# Minibinder mutations against a MarR family regulator

The target is a MarR family DNA-binding transcriptional regulator from Chitinophagaceae.

Target sequence: MNFYQDLGFLVFGSRLKRLGNTFINDVNRIYKNHKIQFDASWFPVFYILSQKDEVSIKEISNNLKVSHSAISQLASSLQQKGFIKSVISKADARHKNIMLTAKGRKLLEKIKPVWFALEKAMNELAEESGSSSKKILKALTGIETSLSEKDFFDRIESHL

Starting binder: SMSLPEQVDELNDLLEKLHEALDEAEDAGDKAAEARTSQIITETLPVQEEVMPMVEEEAEAAQQ

Predicted starting complex, target first:
């Protein structure tokens, strides 16, 4: 008997948080078990830098819809660890960008196989659930879109 | 007399070499080298952080 299952959609947010924590914790266990000096929380920066040679903190913040200060703190930590460096933007010398160091690129090569395996494992979970990754992702996008049109606070207020 | 953008490049190169040396010390189990190299990195980063805004200010002024 699962207490959260009995409470239905009332606890949907709590169940999502618990699943998210489970996934993050297990991914971090994989990095530790394979002696890869990486943390799942570094993913946004490393992913964007795997796609672009350099990028500004502002662009990362905008793409991920995460506060500028949160991205700046993460970038500062990664720079102190030697994985990224600040450079003068090639497109506009008035701005600075970040990019991977040689050490950061070596780490990226180690984590890419983990990202590949992670995605395959997530697809297995979706199939075993009796659904598909496509259906689950579509449902999540639908909820996100609805919240951008009328936020959760207003939706609750309207029923009080 | 090195330009500000050249100073940024030199500091980045130095920091990358220091991190390579730190990794080598860690692999060798050389704790004294780890501590010394880590301290130099800690002392070098603030210098790079000081120079970076100066490059941005110089480039802003040149746009005028």
């Amino acid at each position: 008997m699962n207490f959260y299952q009995d409470l239905g959609f009332l606890v949907f947010g709590s169940r999502l948080k618990r699943l998210g924590n489970t996934f993050i914790n297990d991914v971090n266990r994989i990095y530790k078990n394979h002696k890869i000096q990486f943390d799942a929380s570094w993913f946004p920066v490393f992913y964007i830098l795997s796609q672009k040679d350099e990028v500004s903190i502002k662009e990362i913040s905008n793409n991920l819809k995460v506060s500028h200060s949160a991205i700046s703190q993460l970038a500062s930590s990664l720079q102190q660890k030697g994985f990224i460096k600040s450079v003068i933007s090639k497109a506009d010398a008035r701005h600075k960008n970040i990019m991977l160091t040689a050490k950061g690129r070596k780490l990226l090569e180690k984590i890419k196989p983990v990202w590949f395996a992670l995605e395959k494992a997530m697809n297995e979970l979706a199939e075993e659930s009796g659904s598909s990754s496509k259906k689950i992702l579509k449902a999540l996008t639908g909820i996100e879109t609805s919240l951008s049109e009328k936020d959760f606070f207003d939706r609750i207020e309207s029923h009080l | 007399s090195m330009s500000l953008p050249e100073q940024v490049d030199e500091l980045n190169d130095l920091l990358e070499k220091l991190h390579e040396a730190l990794d080598e010390a860690e692999d060798a189990g050389d704790k004294a080298a780890e501590a010394r190299t880590s301290q130099i990195i800690t002392e070098t980063l603030p210098v790079q952080e000081e120079v970076m805004p100066m490059v941005e200010e110089e480039a802003e002024a040149a746009q005028q």

All structures and outcomes here are computed predictions, not laboratory measurements.

## Helix 1 and the target's lysines

The first candidate changes binder Asn12 to Ser, His19 to Phe and Asp23 to Ala. Asn12 rests against target Lys85 and hydrogen bonds to the target's Ser86 backbone. His19 bonds to the backbone of target Gln80 and touches target Lys81 and Gly82, while Asp23 forms a salt bridge with target Lys103. Together, these mutations sharply reduce predicted binding relative to the starting baseline. No reliable complex emerges, perhaps because three polar contacts are disturbed at once.

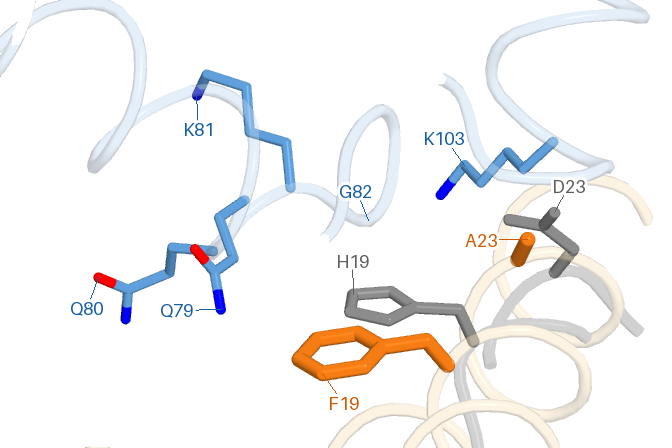
His19 to Phe and Asp23 to Ala, overlaid on the baseline pose near target Gln80, Lys81 and Lys103, with old side chains gray, new ones orange and target residues blue. Only one of the repeated predictions is pictured each time, with dashes for its possible hydrogen bonds; a bond that most other predictions lack is treated as absent in the text.

Glu16 to Arg replaces a binder residue that pairs with target Lys85, touches target Thr101 and hydrogen bonds to the target's Ala102 backbone. The change badly hurts modelled binding, leaving the binder's placement uncertain. A positive charge probably fits poorly beside the lysine.

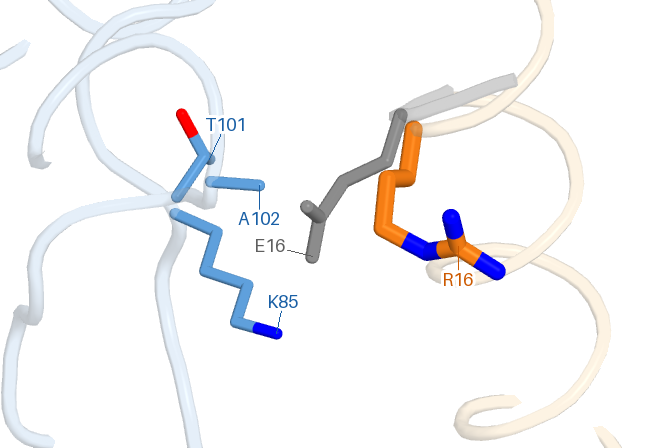
Glu16 to Arg, overlaid on the baseline pose beside target Lys85, Thr101 and Ala102.

## The target's Arg94 loop and nearby strand

On helix 2, Glu56 to Gln alters a side chain lying against target Arg94. Predicted binding is stronger than for the baseline, and the mutation is carried forward. Gln56 keeps the contact and adds a hydrogen bond to the arginine's backbone. An amide can donate hydrogen bonds where a carboxylate cannot, which may suit this loop.

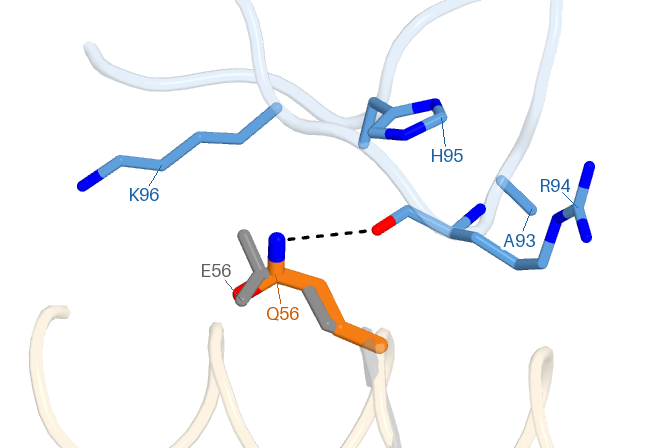
Glu56 to Gln with target Ala93, Arg94, His95 and Lys96.

Asn12 to Asp exchanges amide for acid where the binder meets target Lys85 and the target's Ser86 backbone. In this binder, the mutation greatly reduces computed binding, and no dependable arrangement is found. Aspartate is nearly the same size, so the likely problem is the lost hydrogen bond donor or the added charge.

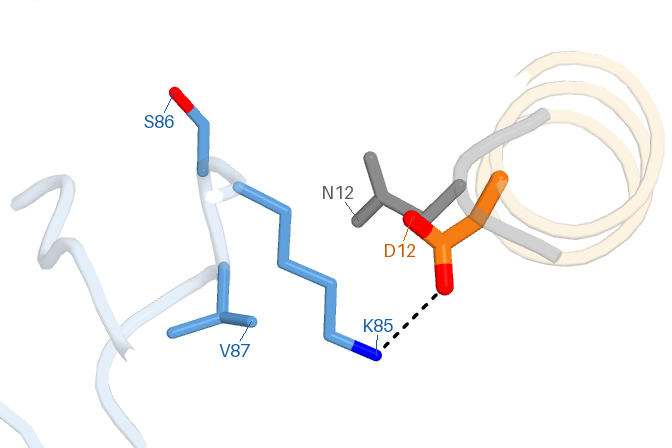
Asn12 to Asp with target Lys85, Ser86 and Val87.

## The ends and middle of the interface

The next candidate combines Asp23 to Tyr, at the salt bridge to target Lys103, with Gln63 to Glu, at a contact with target Arg94. The pair severely hurts predicted binding, and the binder has no clear placement. Losing the salt bridge is a plausible cause, though neither mutation is tested alone.

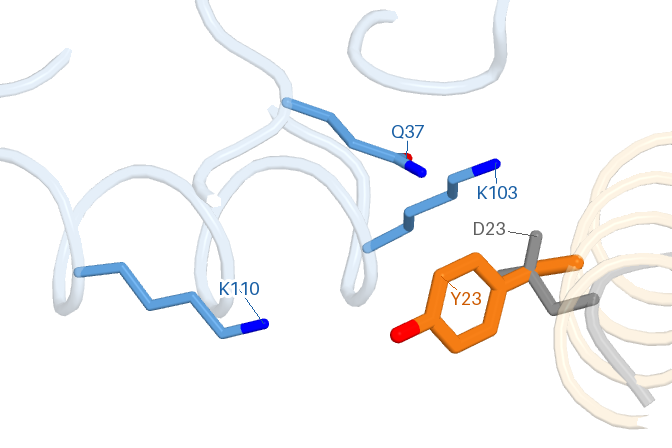
Asp23 to Tyr, overlaid on the baseline pose near target Gln37, Lys103 and Lys110.

Glu49 to Asp shortens a helix 2 side chain with no consistent target contact. Modelled binding is about level with the baseline, so Glu49 stays. Asp49 also lacks a steady partner, which may explain the neutral result. Nearby, binder Gln48 shifts its hydrogen bond from the target's Ser86 backbone to target Gln79.

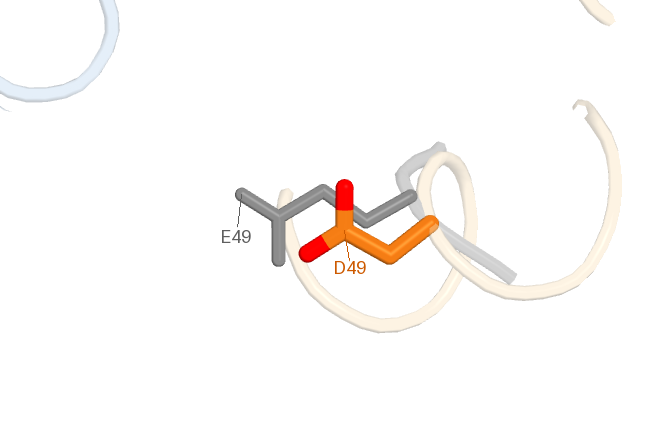
Glu49 to Asp, with no target residue close enough to show.

Asp23 to Ser removes the charge facing target Lys103, while Leu45 to Ala trims a helix 2 residue lying against target Gln79 and Gln80. Together they strongly reduce expected binding. The complex is uncertain, and either the missing charge or the reduced packing surface could be responsible.

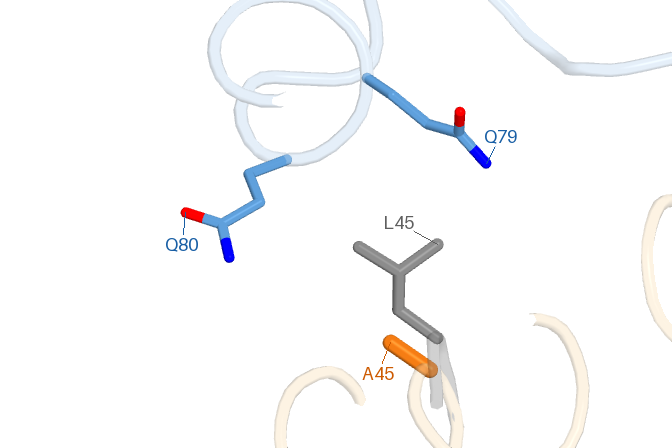
Leu45 to Ala, overlaid on the baseline pose beside target Gln79 and Gln80.

## Both helices around target Gln79 to Ile88

Pro5 to Phe and Val55 to Arg change two binder residues touching target Ile88. They come with Gln48 to Tyr, at a hydrogen bond to the target's Ser86 backbone. Predicted binding is far weaker than for the baseline.

Phe5 touches target Ile88 and Ala93, and Tyr48 hydrogen bonds to target Gln79 and Ser86. However, Arg55 finds no stable partner, and binder Glu16, Leu45 and Ala59 each lose a contact. The larger side chains may disturb the overall fit, and arginine is probably a poor substitute for valine against a hydrophobic residue.

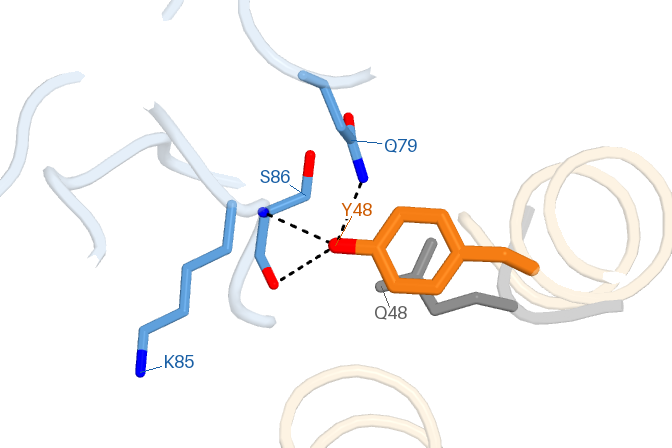
Gln48 to Tyr with target Gln79, Lys85 and Ser86.

Asn12 to Gln lengthens the amide facing target Lys85 and Ser86. It accompanies Ala59 to Ser and Gln63 to Val, where both original residues touch target Arg94 and Ala59 also meets target Ala93. The combination greatly hurts computed binding and yields no trustworthy complex. Glutamine may be too long for the backbone hydrogen bond, but its effect is not isolated.

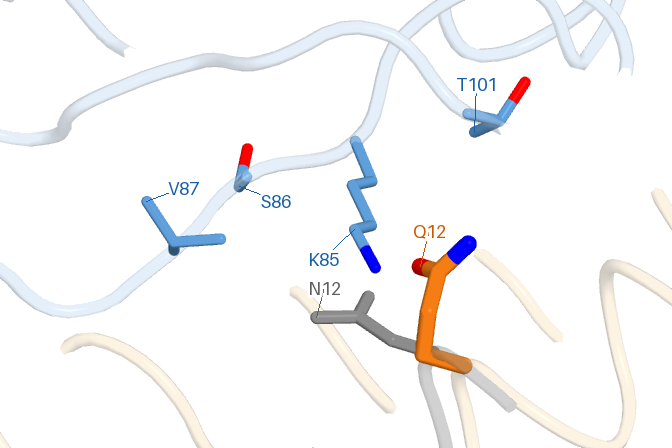
Asn12 to Gln with target Lys85, Ser86, Val87 and Thr101.

Glu16 to Leu and Gln48 to Ile make two polar binder positions hydrophobic. Glu16 meets target Lys85, Thr101 and Ala102, and Gln48 bonds to target Ser86. Expected binding falls far below the baseline, with the docking unresolved. Neither new side chain can hydrogen bond, which may account for the drop.

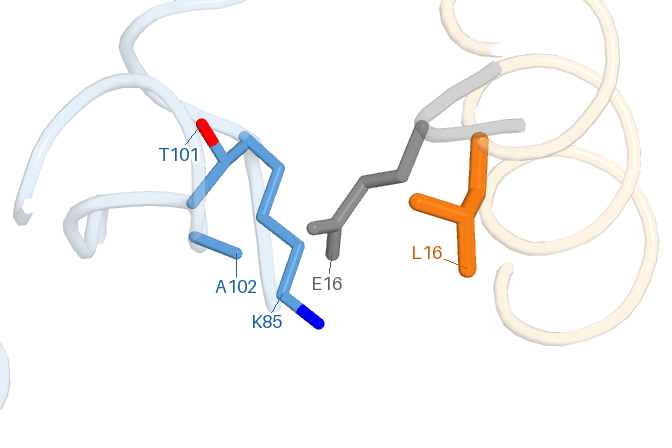
Glu16 to Leu with target Lys85, Thr101 and Ala102.

Another candidate carries Ile41 to Tyr, Gln48 to Ala and Gln63 to Met. Ile41 only grazes target Gln80, Gln48 bonds to target Ser86, and Gln63 lies against target Arg94. In this binder, the set sharply reduces predicted binding. Without a reliable structure, crowding by tyrosine cannot be distinguished from the loss of either glutamine.

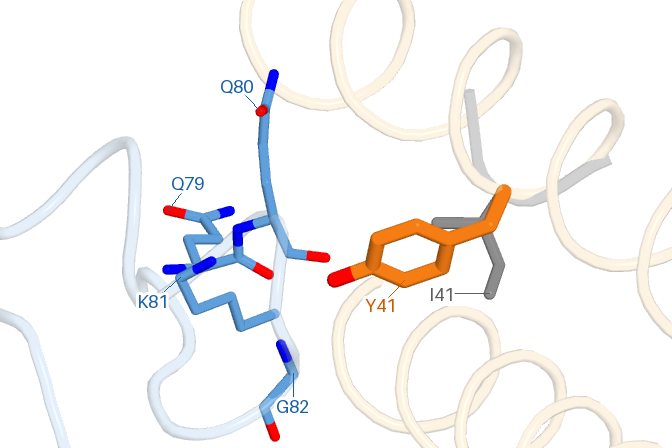
Ile41 to Tyr, overlaid on the baseline pose near target Gln79, Gln80, Lys81 and Gly82.

## The lysine contacts and the helix 2 face

Asp23 to Glu lengthens the partner of target Lys103. Alongside it, Leu45 to Arg alters the contact with target Gln79 and Gln80, and Ala59 to Gly removes a methyl group beside target Ala93 and Arg94. These changes badly hurt modelled binding, and no clear docking results. Keeping the charge at position 23 is insufficient here, possibly because arginine fits poorly or glycine loosens the helix.

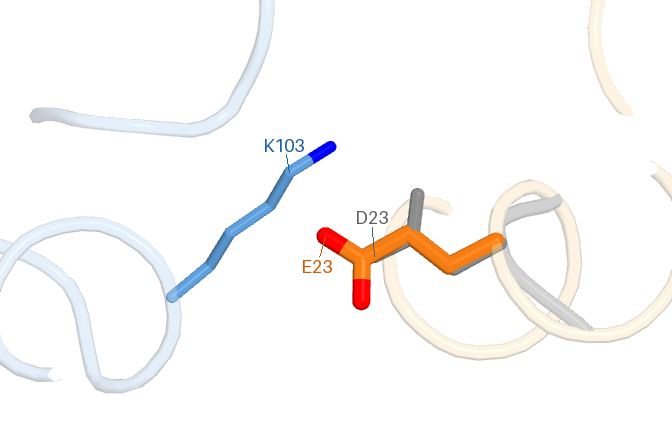
Asp23 to Glu, overlaid on the baseline pose beside target Lys103.

Glu16 to Leu now comes alone, at the contact with target Lys85, Thr101 and Ala102. Predicted binding is far lower than for the baseline, and placement is again uncertain. Since both leucine and arginine fare poorly, losing the glutamate seems to matter even without charge repulsion.

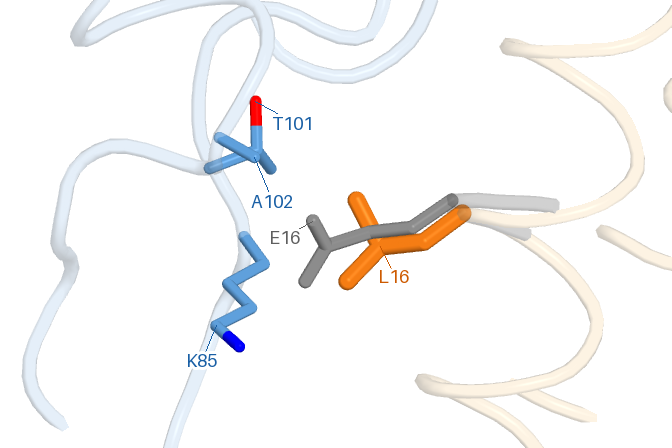
Glu16 to Leu, overlaid on the baseline pose beside target Lys85, Thr101 and Ala102.

Leu45 to Ile reshapes the residue against target Gln79 and Gln80, while Met52 to Phe replaces one lying on target Ser86, Val87 and Lys96. The pair boosts predicted binding, and both mutations join the baseline.

Ile45 keeps the same partners, and Phe52 adds target Ile88 to those of methionine. Binder His19 gains a hydrogen bond to the target's Gly82 backbone, binder Thr42 bonds to target Gln80, and binder Glu49 pairs with target Lys96. Binder Glu16 and Gln48 lose their bonds to the target backbone. The aromatic ring may cover the strand more fully, although either mutation could contribute.

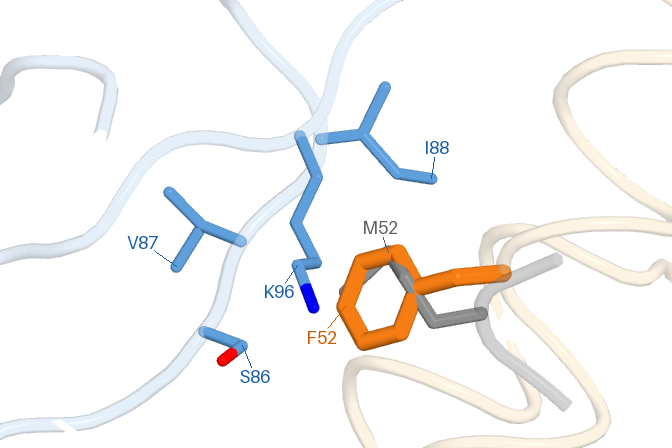
Met52 to Phe with target Ser86, Val87, Ile88 and Lys96.

Glu16 to Ser shortens the residue touching target Lys85 and Thr101, and Phe52 to Glu replaces the ring on target Ser86, Val87, Ile88 and Lys96. The change severely hurts computed binding, leaving no dependable complex. Both the lost salt bridge and a charge placed against hydrophobic residues are plausible causes.

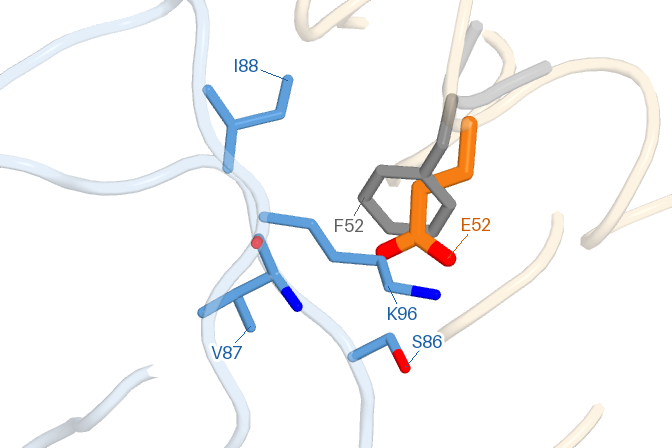
Phe52 to Glu, overlaid on the baseline pose near target Ser86, Val87, Ile88 and Lys96.

Thr37 to Ile and Pro46 to Ala change helix 2 residues with no lasting target contact, while Ala59 to Thr enlarges one touching target Ala93 and Arg94. Predicted binding is higher than for the baseline, and all three are kept.

Thr59 holds the same partners, and Ile37 and Ala46 still make no steady contact. The backbone of binder Ser38 gains a hydrogen bond to target Gln80, while binder Glu16 loses its salt bridge and binder Gln63 leaves target Arg94. These contacts do not clearly explain the gain. Removing proline may make the helix more regular, but that is not tested separately.

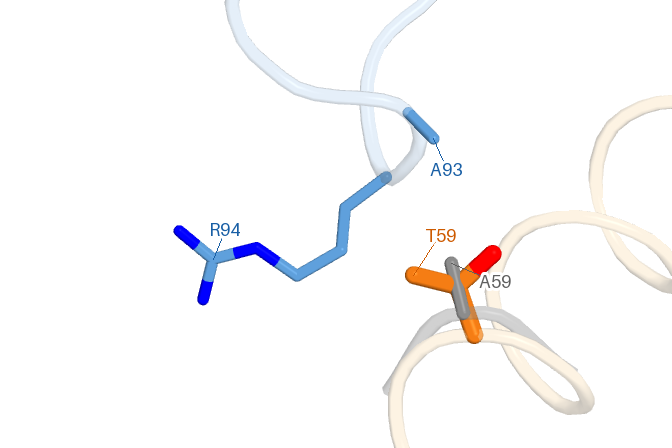
Ala59 to Thr with target Ala93 and Arg94.

## The whole interface

The best design carries Thr37 to Ile, Leu45 to Ile, Pro46 to Ala, Met52 to Phe, Glu56 to Gln and Ala59 to Thr. Its predicted binding is far stronger than the starting binder's.

Final binder: SMSLPEQVDELNDLLEKLHEALDEAEDAGDKAAEARISQIITETIAVQEEVFPMVQEETEAAQQ

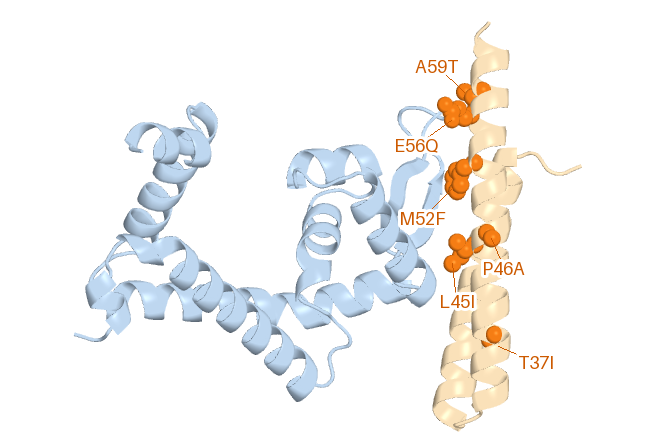
The final complex, with the target pale blue, the binder pale orange and side chains that differ from the start as orange spheres.

On helix 1, the predictions favor keeping the polar residues: Asn12 and His19 for the target backbone, and Asp23 for target Lys103. His19 and Asp23 are only changed in combinations, so their individual importance is less certain. Glu16 also appears worth keeping, since every candidate replacing it fares far worse, although its salt bridge is absent from the final complex.

On helix 2, they favor hydrophobic side chains in the middle, with Ile45 against target Gln79 and Gln80, and Phe52 and Val55 around target Ile88. Polar binder residues border these: Gln48 bonds to target Gln79, and Glu49 pairs with target Lys96. The target's Arg94 loop prefers a neutral amide to an acid at binder position 56 and accepts threonine at 59.

The clearest things to avoid are aspartate at binder position 12 and arginine or leucine at 16. The combined mutations also argue, more tentatively, against charged residues at 45, 52 or 55 and against replacing Gln48.